# Design review: a minibinder against a BPSL0067 family protein

The binder covered a broad surface of a BPSL0067 family protein from Alphaproteobacteria, where short helices and loops presented a mix of hydrophobic, polar and charged side chains. It had 68 residues, arranged as an acidic N-terminal loop and two helices. All structures and binding effects described here were computed, and none was measured.

Target sequence: MPASSITRAALMVCALSCCLATQAMASQTFRAVYPEKLVGRVVANGQCVRFIQTVTSAPLTADWRAGAQVRGNHSIPPGTVIATFEADGTYTSRPGNHAAIYLSQTAEGIWVYDQWRGQPVHKRLIRFQATRGSAGDSKSNDGNLFRVVVSDPSIEVADSGQE

Starting binder: VEEEDDEDDEDYNAGEIALFRERRRELREFQRRVRGSSDPAERERLFERFMRFIDANDERYRRLRRRR

The binder's loop ran past the target's Gln47, Thr61, Ser93 and Trp116. Its first helix followed target residues 54 to 60 toward Val33 and Tyr34, and its second lay over Lys37, Leu38 and Ala44. Each step was built on the best design so far and compared with it.

## The N-terminal loop and the first helix

The first step changed the binder's Asp9 to Tyr and was predicted to leave binding about the same. Aspartate had rested against the target's Leu60 and Thr61, hydrogen bonding to Thr61 and the backbone of Thr61 and Ala62. Tyrosine only grazed Thr61 and Ser93. The contacts did not explain why that loss cost so little, and the edit was not kept.

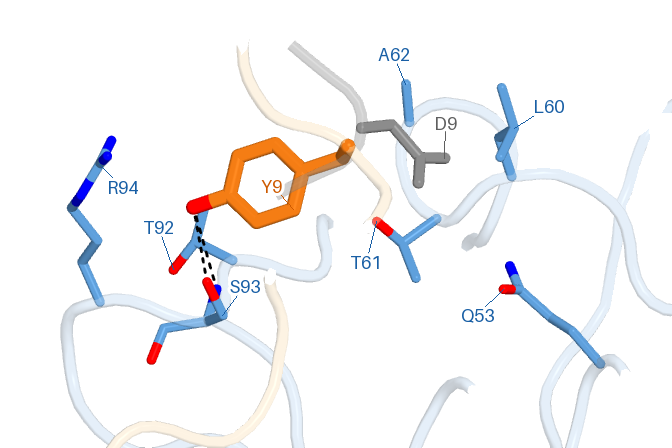
Asp9 to Tyr near the target's Leu60, Thr61 and Ser93, with the old side chain gray, the new one orange and target residues blue. Here and below, any dashes link polar atoms that lie close in one sampled model; the text goes by what most predictions agree on, which may be fewer bonds.

Glu4 to Gln, in the same loop, was not expected to alter affinity appreciably. Glutamate had brushed the target's Gly96, and glutamine made similarly faint contact with Cys48 and Gly96 through His98. The charge here seemed to matter little, and the starting design stayed in place.

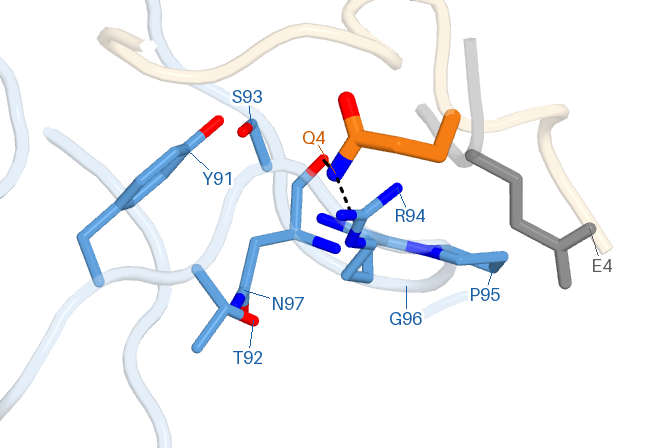
Glu4 to Gln beside the target's Pro95, Gly96 and Asn97.

Phe20 to His, in the first helix, was predicted to strengthen binding greatly. Phenylalanine had lain against the target's Arg50 and Leu60, whereas histidine sat against Pro59 and Leu60. The binder's Asp9 also gained a hydrogen bond to the target's Gln53, though it lost the one to Ala62. A smaller ring with polar nitrogens may have suited a site that offered backbone groups alongside hydrophobic surface. This became the best design so far.

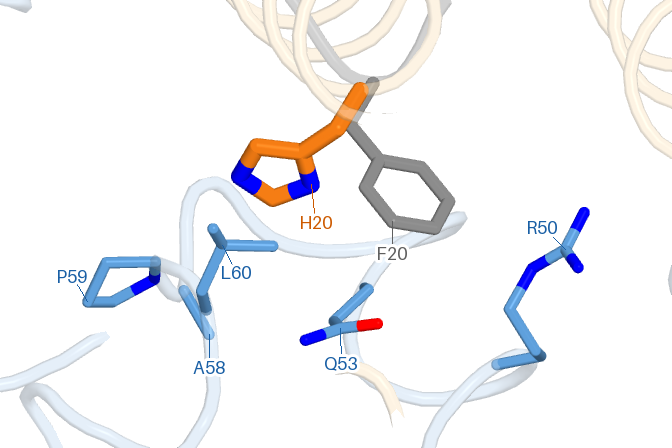
Phe20 to His among the target's Arg50, Pro59 and Leu60.

With Asp9 to Lys, the design was expected to be a much weaker binder. Aspartate's hydrogen bonds to the target's Gln53 and Thr61 disappeared, as did its contact with Leu60, and lysine scarcely reached Ser93. Lysine cannot accept hydrogen bonds as a carboxylate does. Since tyrosine had shed similar contacts harmlessly, the positive charge or the new His20 background may also have mattered. Asp9 stayed.

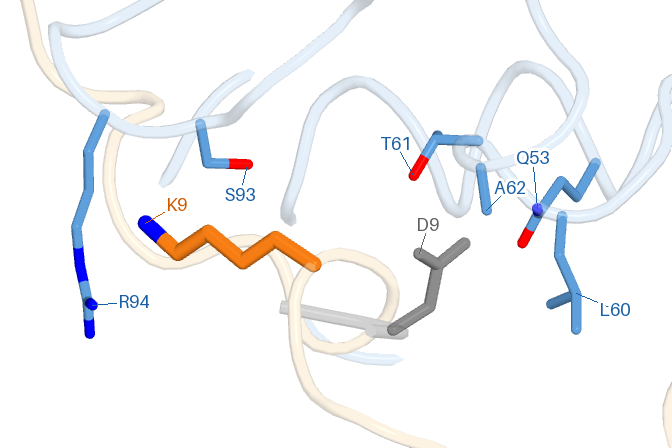
Asp9 to Lys near the target's Gln53, Thr61 and Ser93.

The next step combined Asp9 to Ser with Arg28 to Tyr and was predicted to destabilize the complex severely. Serine held no lasting contact with the target. In the first helix, Arg28 had formed a salt bridge with the target's Glu156, while tyrosine leaned on Ser57 and Ser160 instead. Either loss of polar contacts could have been responsible, and neither edit was retained.

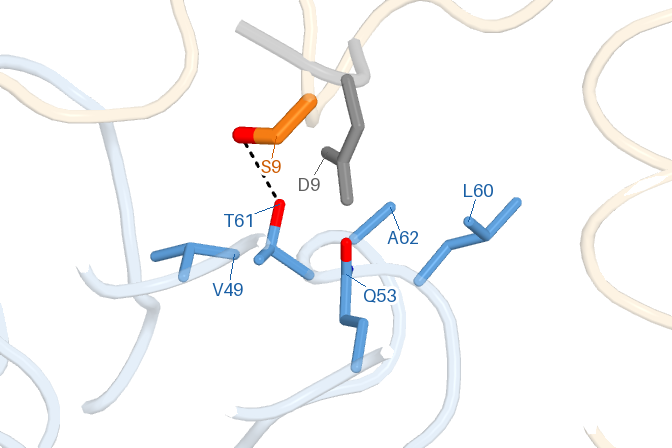
Asp9 to Ser, shown with the target's Gln53, Leu60 and Thr61.

## The helical face and the loop

Val1 to Ala together with Phe47 to Glu was expected to reduce affinity. The loop's tip lost its faint touch on the target's Trp116 and Asn141. In the second helix, Phe47 had covered the target's Lys37 and Leu38. Glutamate contacted Tyr34 and formed a salt bridge with Lys37, but left Leu38, and the binder's Glu44 lost its own bridge to Lys37. Hydrophobic cover may thus have been traded for a redundant charge, though the edits were not separated. Both were dropped.

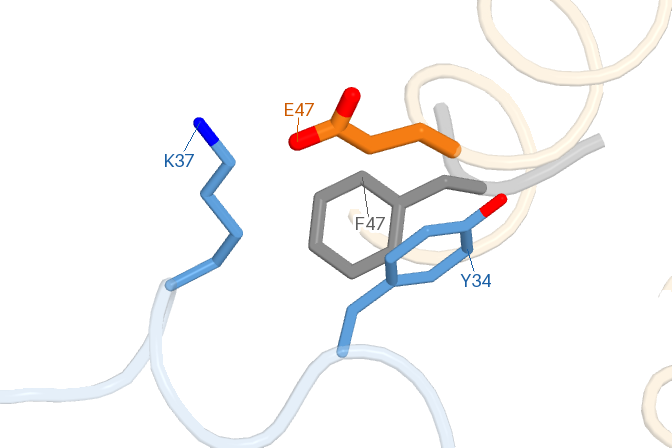
Phe47 to Glu beside the target's Tyr34 and Lys37, with the old binder laid onto the new pose.

Changing Asp58 to Val, further along the second helix, was predicted to weaken binding. Both side chains touched the target's Ala44, but only aspartate could form the salt bridge with Arg50. A new hydrogen bond from the binder's Tyr12 to that arginine apparently did not compensate, so Asp58 remained.

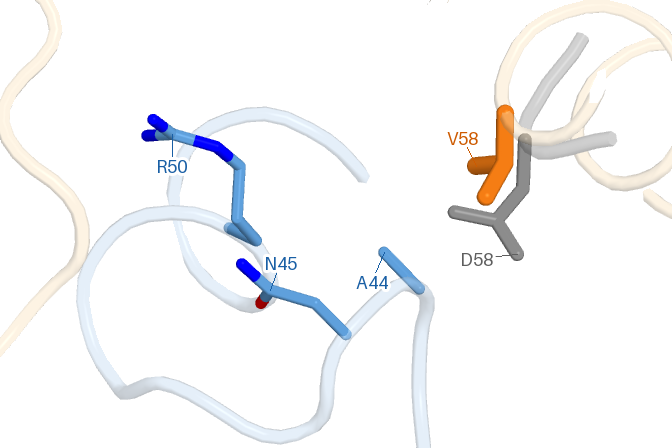
Asp58 to Val near the target's Ala44 and Arg50.

Gln31 to Tyr, in the first helix, gave what was expected to be a weaker binder. Glutamine had lain against the target's Val33 while hydrogen bonding to the backbone of Arg31. Tyrosine kept only the Val33 contact, suggesting that the flexible amide offered something the ring could not. The edit was set aside.

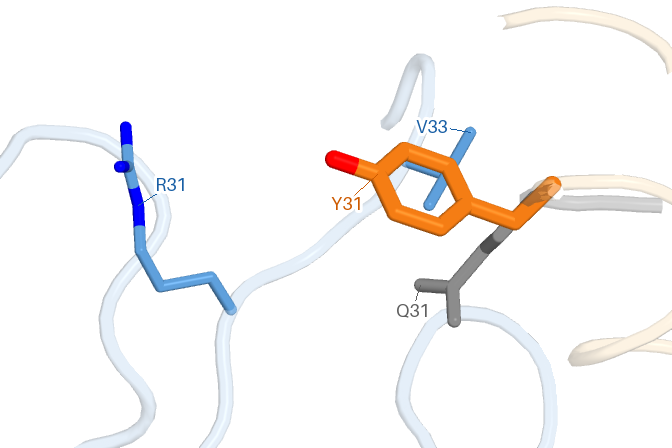
Gln31 to Tyr beside the target's Arg31 and Val33.

For Glu7 to Asp, in the loop, the predicted stability of the complex was essentially unchanged. The shorter acid preserved the hydrogen bond to the target's Asn45 and gave up contact with Gln47, which seemed dispensable. Glu7 was retained.

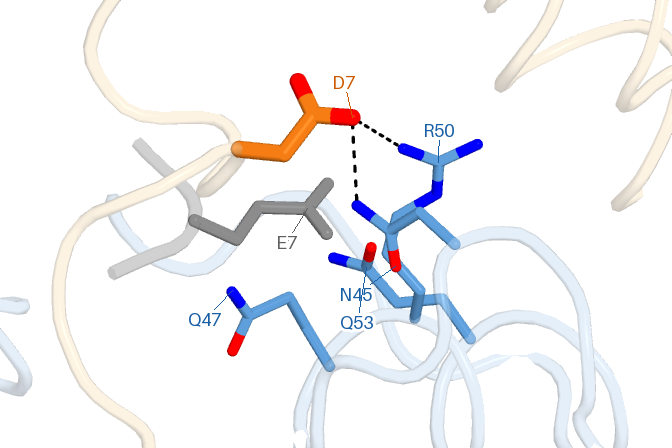
Glu7 to Asp near the target's Asn45 and Gln47.

Asp8 to Ser, paired with Leu27 to Val, was expected to enhance affinity. In the loop, serine formed a hydrogen bond with the target's Ser93, which aspartate had only skimmed. In the first helix, valine kept leucine's contacts with Thr56 and Ser57 but not Val55, and the binder's Val34 came against the target's Val33. The new bond, a closer seating of the helix, or both could have helped. The pair was carried into the new best design so far.

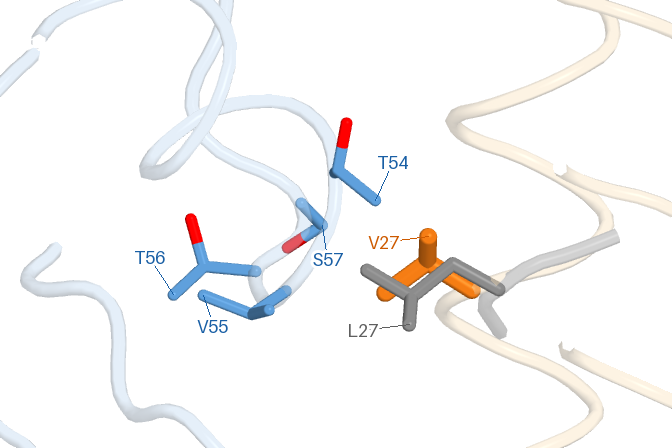
Leu27 to Val against the target's Val55, Thr56 and Ser57.

## The patch around the target's Val33 and Tyr34

Phe30 to Asp, in the first helix, was predicted to destabilize the complex. The ring had rested on the target's Val33, while aspartate instead hydrogen bonded to Tyr34. The binder's Arg43 also lost contact with that tyrosine. A charged group was probably a poor substitute for nonpolar cover on this patch, and Phe30 stayed.

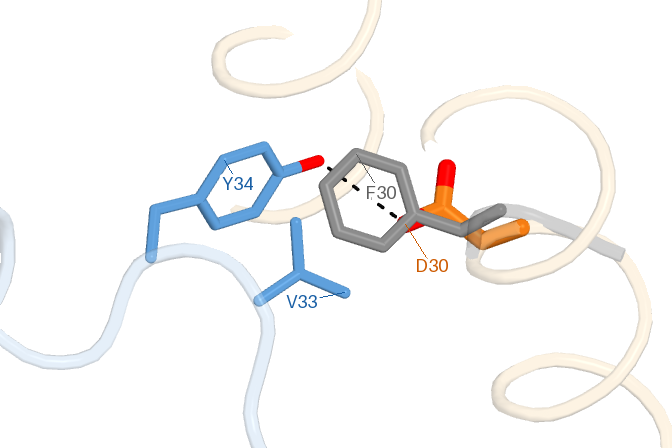
Phe30 to Asp beside the target's Val33 and Tyr34.

One helical turn along, Val34 to Phe was predicted to strengthen binding. Both residues contacted the target's Val33 and Tyr34, but the larger ring plausibly buried more of their surface. Far away, the binder's Glu10 gained contact with the target's Thr92 and a hydrogen bond to Ser93, so the benefit may not have been wholly local. The Phe34 design became the best design so far.

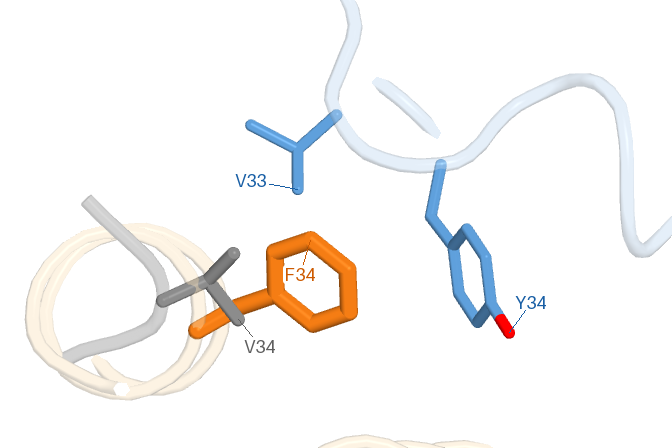
Val34 to Phe against the target's Val33 and Tyr34.

Arg21 to Asn and Arg35 to Asp, both in the first helix, were together expected to reduce affinity. Position 21 stayed peripheral, brushing the target's Asp159 instead of Gln162. Position 35 exchanged contact with the target's Val33 for a salt bridge to Arg31, while the binder's Glu10 lost its hold on Thr92 and Ser93. The new charge pair apparently did not offset these losses. Neither edit could be singled out, and neither was kept.

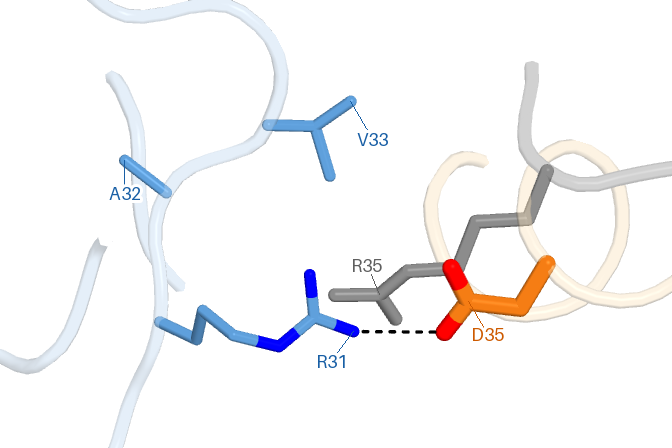
Arg35 to Asp near the target's Arg31 and Val33.

## The loop and the second helix

A step combining Val1 to Ser and Asp9 to Asn was predicted to weaken binding. In this background, Val1 had lain against the target's Trp116, with backbone hydrogen bonds to Ser140 and Asn141, and serine held none of these. Asparagine preserved most of Asp9's contacts, including the bond to the target's Gln53. The binder's Asp6 also lost a salt bridge with the target's Arg117. A loosened loop tip was a plausible cause, but the lost charge at position 9 could not be excluded. Both edits were discarded.

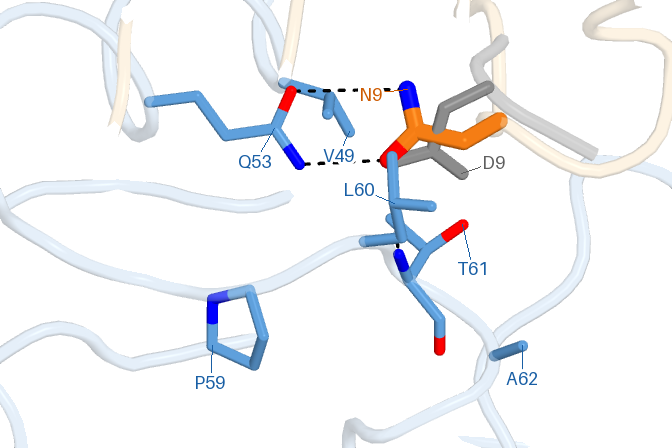
Asp9 to Asn among the target's Gln53, Leu60 and Thr61.

Glu7 to Gln was expected to give a binder of about equal strength. The hydrogen bond to the target's Asn45 gave way to glancing contact with Asn45 and Gln47. Taken with the aspartate result, this suggested that neither length nor charge was critical here. Glu7 again stayed.

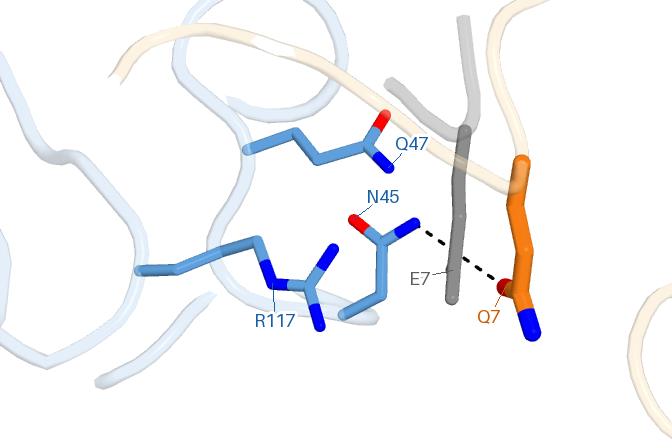
Glu7 to Gln near the target's Asn45 and Gln47.

Phe50 to Met, in the second helix, was predicted to destabilize the complex. Phenylalanine had pressed against the target's Thr54, whereas methionine made no persistent contact. The binder's Arg23 also lost its hydrogen bond to Thr54 and its contact with Arg50. The rigid ring may have supported its surroundings better than a flexible chain could, and it was retained.

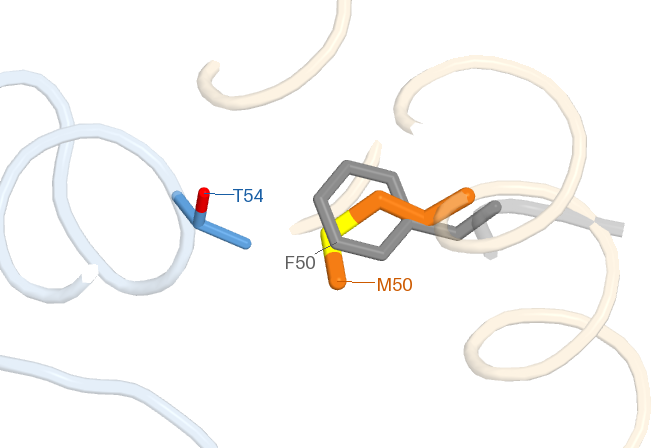
Phe50 to Met beside the target's Thr54.

## The whole interface

The best design overall carried Asp8 to Ser, Phe20 to His, Leu27 to Val and Val34 to Phe. It was expected to be a much stronger binder than the starting design, and its interface was predicted with confidence.

Final binder: VEEEDDESDEDYNAGEIALHRERRREVREFQRRFRGSSDPAERERLFERFMRFIDANDERYRRLRRRR

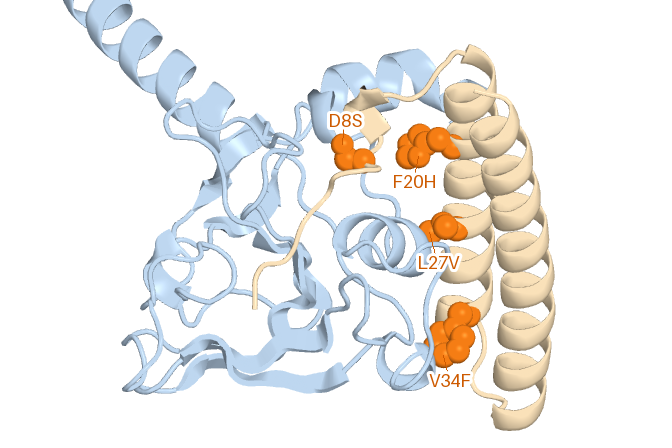
The final complex, with the target pale blue, the binder pale orange and side chains that differ from the start as orange spheres.

## What the target wanted from a binder

The predictions favored aromatic cover on the target's hydrophobic surfaces: binder Phe30 and Phe34 over Val33 and Tyr34, and Phe50 against Thr54. Phe47 over Lys37 and Leu38 fitted this pattern, though it was changed only alongside another edit. Beside the target's Pro59 and Leu60, the smaller, polar His20 gave the largest predicted gain, and in the final model it hydrogen bonded to the Leu60 backbone.

Around these contacts, the predictions favored specific polar partners: binder Asp58 for the target's Arg50, and Gln31 for the backbone of Arg31. Asp9, facing the target's Gln53 and Thr61, was the safest choice at its position, although tyrosine was tolerated in the starting design. Support for Val1, Ser8, Val27, Arg28 and Arg35 came only from paired edits, and Ser8's hydrogen bond did not persist in the final model. Binder positions 4 and 7 tolerated conservative changes.

The predictions argued against lysine at binder position 9, aspartate at 30, tyrosine at 31, methionine at 50 and valine at 58. Steps that put an acid in place of a side chain covering the target's Val33 or Leu38 were all predicted to weaken binding, even when the acid found a hydrogen bond or salt bridge.